# Design review: a nanobody against a DUF2383 domain-containing protein

The target was a DUF2383 domain-containing protein from Rhodobacterales.

Target sequence: MSQRLNNLNTIVAVLKSGAEFYRKASRATGKTELESLFIEHAELREKVAVELSELIDEAGHEPAEASTVEQGRAHLTRIGTIFNDRDDTLVSGLEEHEDRTLAAFREAIQHRDNERDKPMLESYMQMFQHSHDKMRALKQAA

Starting nanobody, numbered sequentially along the chain: QVQLQESGGGLVQAGGSLRLSCAASGNISSNGYMGWYRQAPGKEREFVAAIGVGDYTYYADSVKGRFTISRDNAKNTVYLQMNSLKPEDTAVYYCASRGTRYWGQGTQVTVSS

Backbone model:
Amino acid sequence: MSQRLNNLNTIVAVLKSGAEFYRKASRATGKTELESLFIEHAELREKVAVELSELIDEAGHEPAEASTVEQGRAHLTRIGTIFNDRDDTLVSGLEEHEDRTLAAFREAIQHRDNERDKPMLESYMQMFQHSHDKMRALKQAA
Amino acid sequence: QVQLQESGGGLVQAGGSLRLSCAASGNISSNGYMGWYRQAPGKEREFVAAIGVGDYTYYADSVKGRFTISRDNAKNTVYLQMNSLKPEDTAVYYCASRGTRYWGQGTQVTVSS
């Protein structure tokens, strides 16, 4: 099994779980501005996950489903909203998920098997870095 | 299947400008990523610029500030505006989609000093 496609599938898995997390957070927040931001972030992740999944499928490999590890972390974040400030807890958990999303991109970008993917992955990593900076700013303002 | 057709290449003096077009057809509407690459004689094909989901753009350091990528989604066409051209920009320019799965035929850009 190609390490190139495995690295791309790691990205797909975190993007799918991230989109799920953002959509659940958009329904949980009490603030309209956060709801809109979370939906926007979910949509970007869904679109990139679809694009990468189609590339993986065309190469004859099965695209990944959402990361079960990240689904577990998102579930623990939601439990945390019972005991702590809801929006602060959601924003903190989302920011941490974005750190791991960026790490998955960096891993693939640095891998020699992904040399042909590097321009595309760097483009998307820059886009998700912007998303991460927004979440970090919200976390710090709370 | 995706078909890519480049156009707009030609001969231009250093300091001049050219605009390349890449028209895409086939099963392309869901991808979002399209890139420009170039290959000078005796060199490997290298990345130039890309536009992706959300119309985010990325540029190789050697062309940043001089080249601008844009897209007309209604026409499924990506453009590369090349300003302040240098002899070092001389190459065959290719567009690619779905990462580098599909390639156009290339269009020659020649920059004379």
């Amino acid at each position: 099994m190609s390490q190139r496609l495995n690295n791309l599938n790691t990205i797909v898995a975190v993007l799918k779980s991230g989109a799920e997390f953002y959509r659940k957070a958009s329904r949980a927040t009490g603030k309209t501005e956060l709801e809109s931001l979370f939906i926007e972030h979910a949509e970007l992740r869904e679109k990139v996950a679809v694009e990468l999944s189609e590339l993986i499928d065309e190469a004859g490999h099965e695209p990944a489903e959402a990361s079960t590890v990240e689904q577990g972390r998102a579930h623990l974040t939601r439990i945390g909203t019972i005991f702590n400030d809801r929006d602060d807890t959601l924003v903190s958990g989302l920011e941490e998920h974005e750190d791991r999303t960026l790490a998955a991109f960096r891993e693939a970008i640095q891998h020699r098997d992904n040399e042909r993917d590097k321009p595309m992955l760097e483009s998307y990593m820059q886009m998700f870095q912007h998303s991460h900076d927004k979440m970090r700013a919200l976390k710090q303002a709370a | 299947q995706v078909q890519l057709q480049e156009s707009g290449g030609g001969l231009v003096q250093a300091g001049g400008s050219l605009r390349l077009s890449c028209a895409a057809s086939g099963n392309i509407s869901s991808n979002g990523y399209m890139g420009w690459y170039r290959q000078a004689p005796g060199k490997e094909r290298e990345f130039v610029a890309a536009i992706g989901v959300g119309d985010y753009t990325y540029y190789a350091d050697s062309v940043k500030g001089r080249f601008t990528i844009s897209r007309d989604n209604a026409k499924n066409t990506v453009y590369l505006q090349m300003n302040s051209l240098k002899p070092e920009d001389t190459a065959v320019y290719y567009c690619a989609s779905r990462g580098t799965r599909y390639w156009g035929q290339g269009t020659q850009v020649t920059v004379s000093s």

All structures and changes in binding described here were computed, and none was checked by experiment.

## CDR2, CDR1 and the surface around target Y124

The first candidate combined the nanobody mutations G52->L, V53->Y and Y58->K in CDR2 with Y102->K in CDR3, and the modelled interaction got much weaker. Originally, V53 had rested against target K47, V48 and Y124, while Y58 lay along target E122, S123 and Q126 and hydrogen-bonded to E122. G52 and Y102 had made only glancing contact. No reliable pose emerged for the mutant, and no single mutation could be blamed. The starting sequence remained the working design.

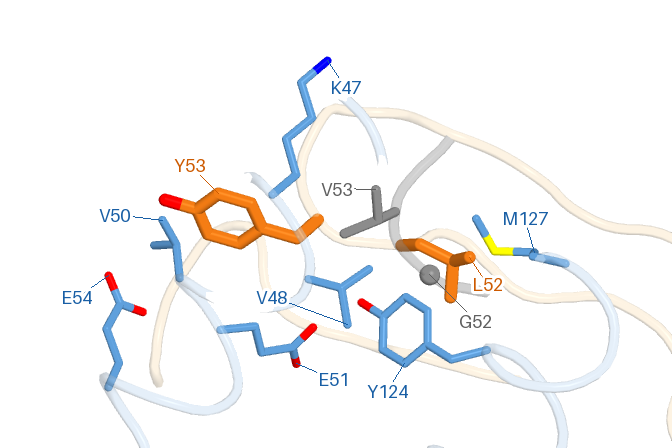
Nanobody V53->Y and G52->L near target K47, V48, Y124 and M127, with old side chains in gray, new ones in orange and target residues in blue. Throughout, dashed lines are the polar contacts of just the one model drawn; some don't hold up in repeat predictions, and the text doesn't count them.

G32->S, in CDR1, was predicted to diminish binding. The glycine had grazed target E51 and Y124, whereas serine grazed only E51. Despite some new packing elsewhere, nanobody Y33 lost its contact with target P119, and V53 lost its backbone hydrogen bond to target Y124. Replacing a flexible glycine may have altered how the neighbouring loops sat. The candidate was dropped.

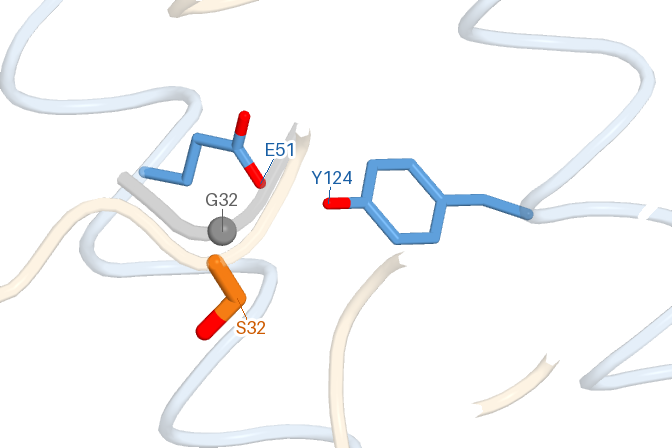
Nanobody G32->S beside target E51 and Y124.

## CDR3 and target M120, R116 and E58

With G99->A in CDR3, the modelled interface improved. Glycine had scarcely reached target M120, but the alanine methyl group settled against it, plausibly filling a small gap beside that nonpolar side chain. New packing also appeared between nanobody V53 and target L44, R98 and target L55, and R101 and target E58. This candidate became the working design.

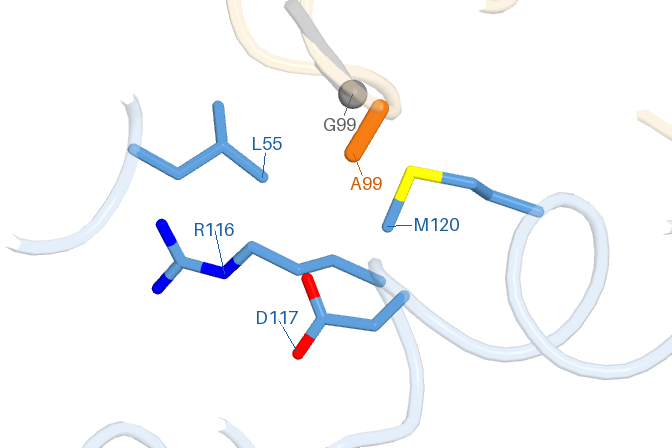
Nanobody G99->A with target L55, R116, D117 and M120.

At the next position, T100->S made the modelled interaction far weaker. Threonine had hydrogen-bonded to the backbone of target R116, while serine only brushed that residue. Both carry a hydroxyl, so threonine's extra methyl may have helped to orient it or to hold the loop in shape. T100 was retained.

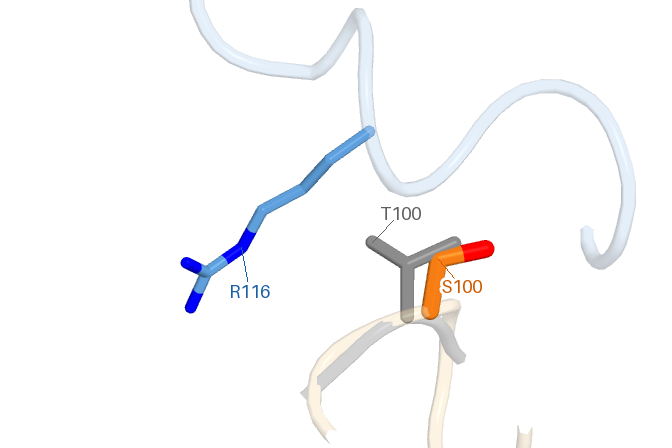
Nanobody T100->S next to target R116.

R101->Y left predicted binding essentially unchanged. Arginine had lain against target E58 and formed a salt bridge with it; tyrosine leaned on target R116 instead. Meanwhile nanobody R98 gained a salt bridge to target E54, and Y33 exchanged its packing against target P119 for hydrogen bonds to the P119 backbone and target S123. The gains and losses seemed to cancel, and the working design kept R101.

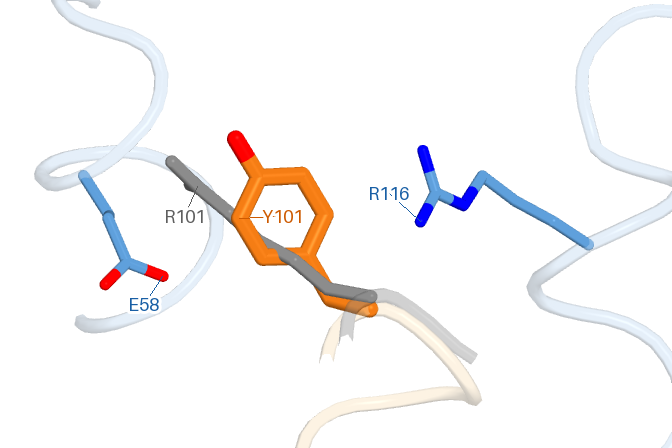
Nanobody R101->Y with target E58 and R116.

## The aromatic residues along the target helix from P119 to M127

The modelled interface deteriorated sharply with Y56->L in CDR2. Tyrosine had rested on target M127, and the leucine variant could not be placed with confidence. Aromatic rings often pair well with methionine, and a shorter, branched side chain may have lacked the reach or the flat face needed here. The mutation was not kept.

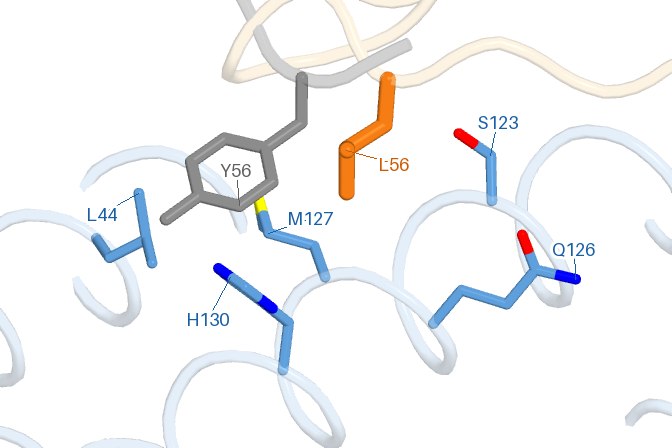
Nanobody Y56->L with target L44, S123, Q126, M127 and H130.

Y33->R, in CDR1, was predicted to diminish binding greatly. The tyrosine had nestled among target P119, M120 and Y124, with backbone hydrogen bonds to target E51 and Y124. Arginine gave no dependable pose to inspect, but a flexible, charged side chain was probably a poor match for this largely nonpolar patch. The working design stayed as it was.

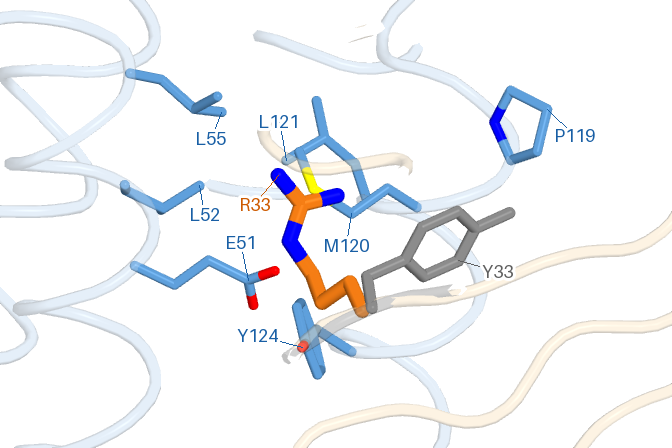
Nanobody Y33->R, laid onto the earlier design's pose, near target E51, P119, M120 and Y124.

With Y33->H at the same position, the modelled interaction got weaker. Histidine preserved the backbone hydrogen bond to target E51 and the packing against M120 and Y124, but lost the P119 contact and the backbone bond to Y124. It added a hydrogen bond to target S123, and nanobody A99 gained contacts with target R116 and D117. These apparently did not make up for a smaller, more polar ring, and Y33 stayed.

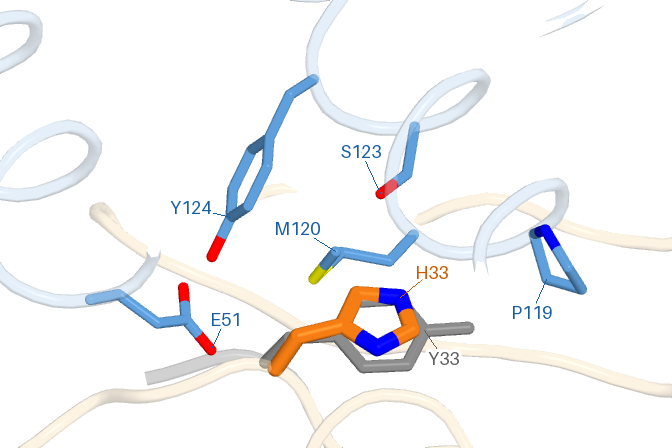
Nanobody Y33->H among target E51, P119, M120, S123 and Y124.

Y58->A in CDR2 brought a large drop in predicted binding. The tyrosine had stretched across target E122, S123 and Q126, a surface that a methyl group could hardly cover. Losing that support may explain why the modelling found no convincing arrangement for the complex. The candidate was set aside.

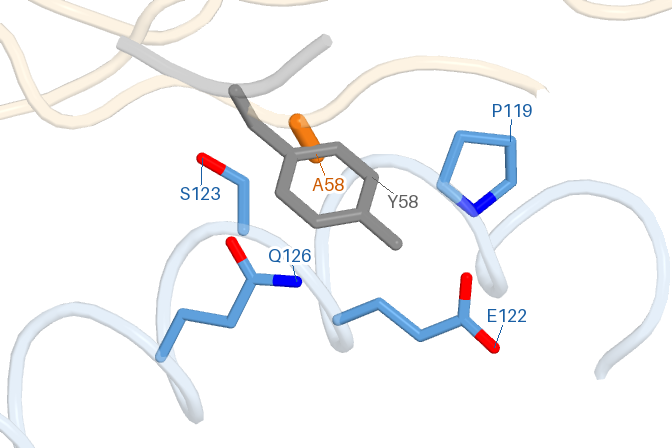
Nanobody Y58->A with target P119, E122, S123 and Q126.

Y56->D made the modelled interface deteriorate severely. The nanobody adopted a different pose, with the aspartate against target F83, whereas tyrosine had met target M127. A small, charged carboxylate is an unlikely partner for methionine, and together with the leucine result this suggested that position 56 needed a ring. The mutation was discarded.

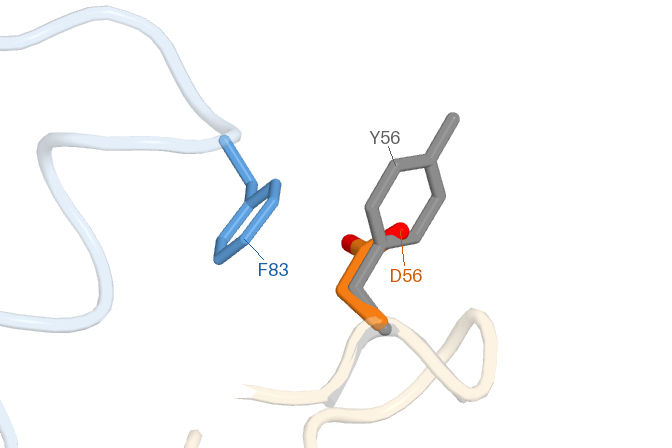
Nanobody Y56->D beside target F83, with the old binder laid onto the new pose.

A candidate spanning all three loops, with Y33->H, A50->Y, Y58->L and R98->Y, was predicted to bind far more weakly. Beforehand, Y33 and Y58 had lain along the target helix, A50 had just reached target S123, and R98 had contacted target L55 and formed a salt bridge with target E58. The variant had no trustworthy pose. Y33->H had already been unfavourable alone; crowding at position 50 or losing the ring at 58 or the charge at 98 might have added to that. The combination was rejected.

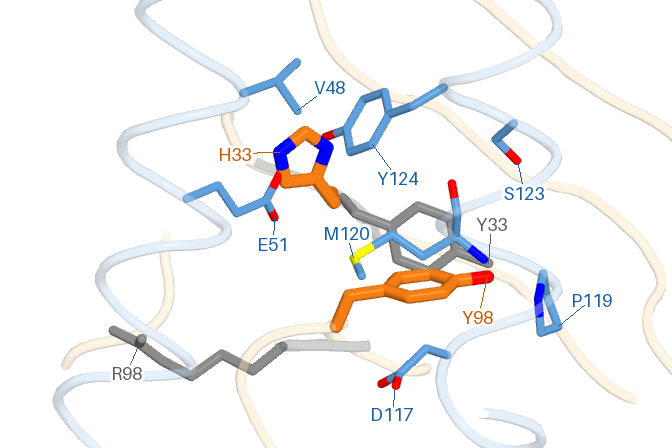
Nanobody Y33->H and R98->Y, laid onto the earlier design's pose, near target E51, D117, P119, M120 and Y124.

Another combination, G32->S, Y33->F, Y56->F and Y58->H, was predicted to boost binding. F33 kept the packing against target P119, M120 and Y124 and added S123, retaining the backbone hydrogen bond to target E51 but not the one to Y124. F56 extended from target M127 to S123 and Q126, while H58 covered only S123 of the old tyrosine's footprint. S32 made slight contact with target E51. Elsewhere, nanobody R98 gained a salt bridge to target E54 and A99 a backbone hydrogen bond to target R116, while S29 lost its hydrogen bond to E54.

Every tyrosine replaced here gave way to another aromatic ring, which suggested that the rings mattered more than their hydroxyls. No mutation could be credited individually, and G32->S had been unfavourable when tried alone. All four passed into the working design.

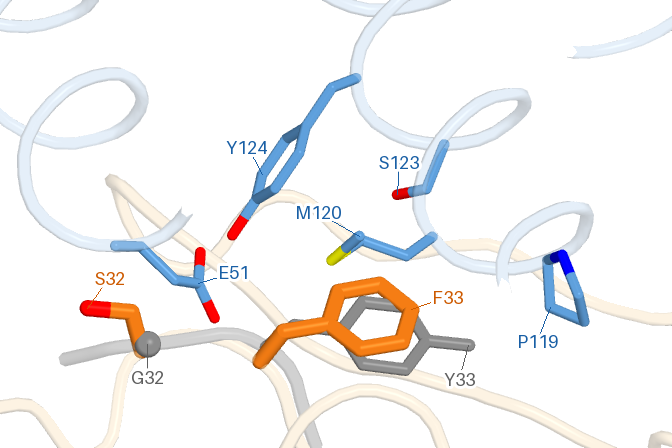
Nanobody Y33->F and G32->S with target E51, P119, M120, S123 and Y124.

## Nanobody position 52 and target S123, Y124 and M127

The modelled interaction got stronger with G52->I in CDR2. Where glycine had only skimmed target Y124, isoleucine fitted against S123, Y124 and M127, probably filling vacant space with nonpolar bulk. Nanobody N31 also reached target K47, V53 reached target M127, and H58 reached target E122. In exchange, F33 gave up its backbone hydrogen bond to target E51 and its contacts with P119 and S123. Leucine had been tried here only alongside other mutations, so that earlier result was no clean test of bulk. I52 joined the working design.

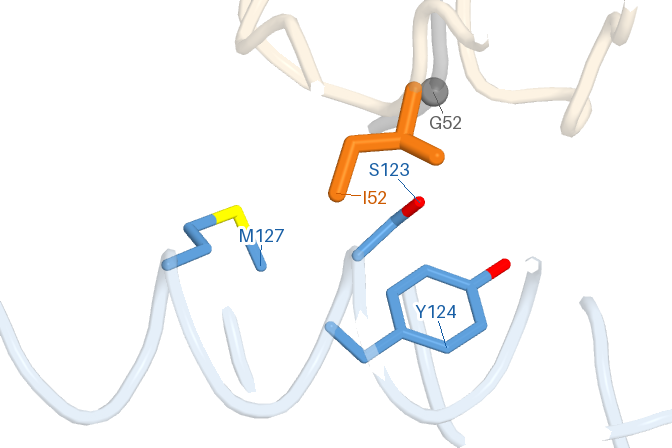
Nanobody G52->I with target S123, Y124 and M127.

I52->T caused the modelled interface to deteriorate. Threonine still met target S123 and Y124 but fell short of M127. Nanobody V53 lost target L44 and M127, and N31 lost target K47. Backbone hydrogen bonds returned from F33 to target E51 and from V53 to target Y124, so the broader nonpolar packing with isoleucine appeared to be worth more than those bonds. I52 was kept.

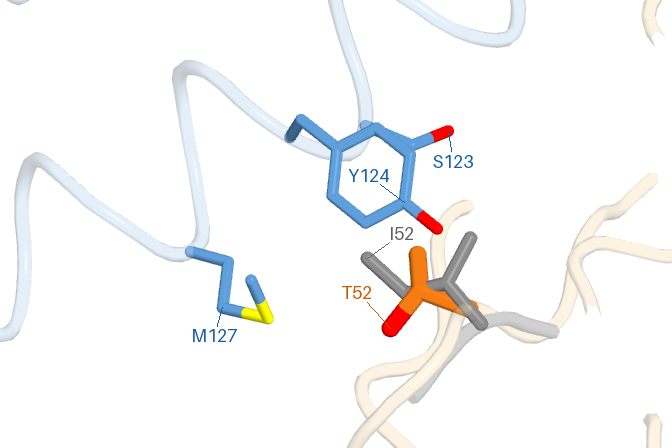
Nanobody I52->T with target S123, Y124 and M127.

## The rim of the interface

Together, N31->R, T57->D, T100->A and Y102->Q were predicted to diminish binding substantially. N31 had rested against target K47, whereas arginine only grazed target E51 and E54. D57 lost threonine's faint contact with target Q126. Positions 100 and 102, previously in light contact with target R116 and E58 respectively, now brushed target P119. The pose shifted, separating nanobody F47 from P119 and moving F56 off target Q126 and onto L44. The mostly slight contacts at the mutated positions did not explain so large a loss, although T100 had been sensitive before. None of these mutations was carried forward.

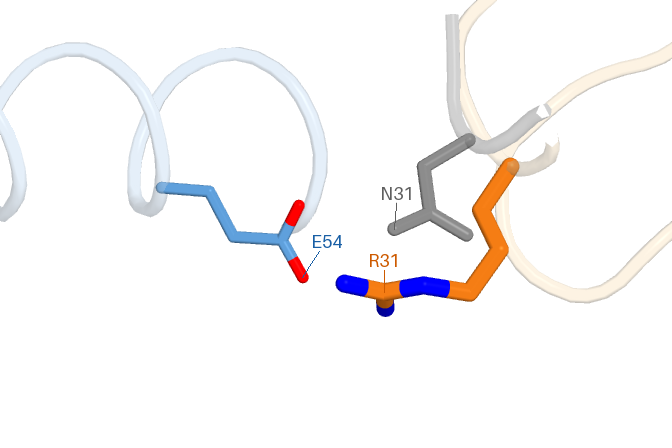
Nanobody N31->R near target E54, with the old binder laid onto the new pose.

## The interface as a whole

The best design was the candidate that introduced I52. It carried G32->S, Y33->F, G52->I, Y56->F, Y58->H and G99->A, had a confidently modelled interface, and was predicted to bind much more strongly than the starting nanobody.

Final sequence: QVQLQESGGGLVQAGGSLRLSCAASGNISSNSFMGWYRQAPGKEREFVAAIIVGDFTHYADSVKGRFTISRDNAKNTVYLQMNSLKPEDTAVYYCASRATRYWGQGTQVTVSS

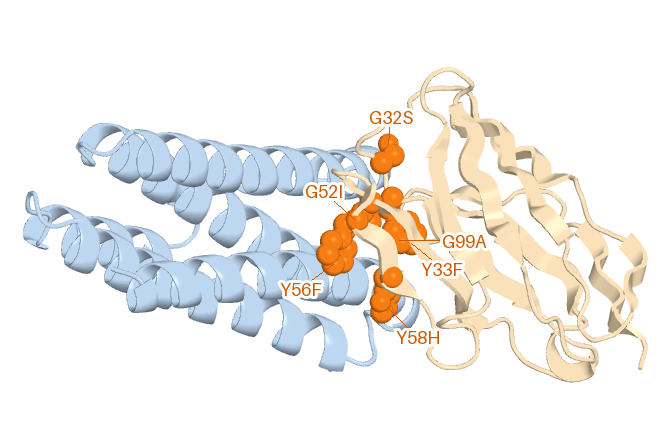
The whole final complex, with the target in pale blue, the nanobody in pale orange and side chains that differ from the start as orange spheres.

The predictions favoured close, largely nonpolar packing along the target helix from P119 to M127. The clearest gains came from replacing nanobody glycines: alanine at 99 against target M120, and isoleucine at 52 against target S123, Y124 and M127. Aromatic rings were preferred at 33, 56 and 58, ending with F33 on target M120, F56 on Q126 and M127, and H58 along E122, S123 and Q126, with a hydrogen bond to the last.

Around that core, framework Y37 and F47 covered target P119, V53 met target L44, K47 and M127, and R98 supplied a positive charge for target E51, E54 and E58. None of these nanobody positions was tested alone, so their value was inferred from contacts. Threonine was favoured over serine at 100, while position 101 tolerated tyrosine.

The predictions argued against charged side chains at 33 and 56, histidine at 33, a smaller polar residue at 52, and the loss of the ring at 33, 56 or 58.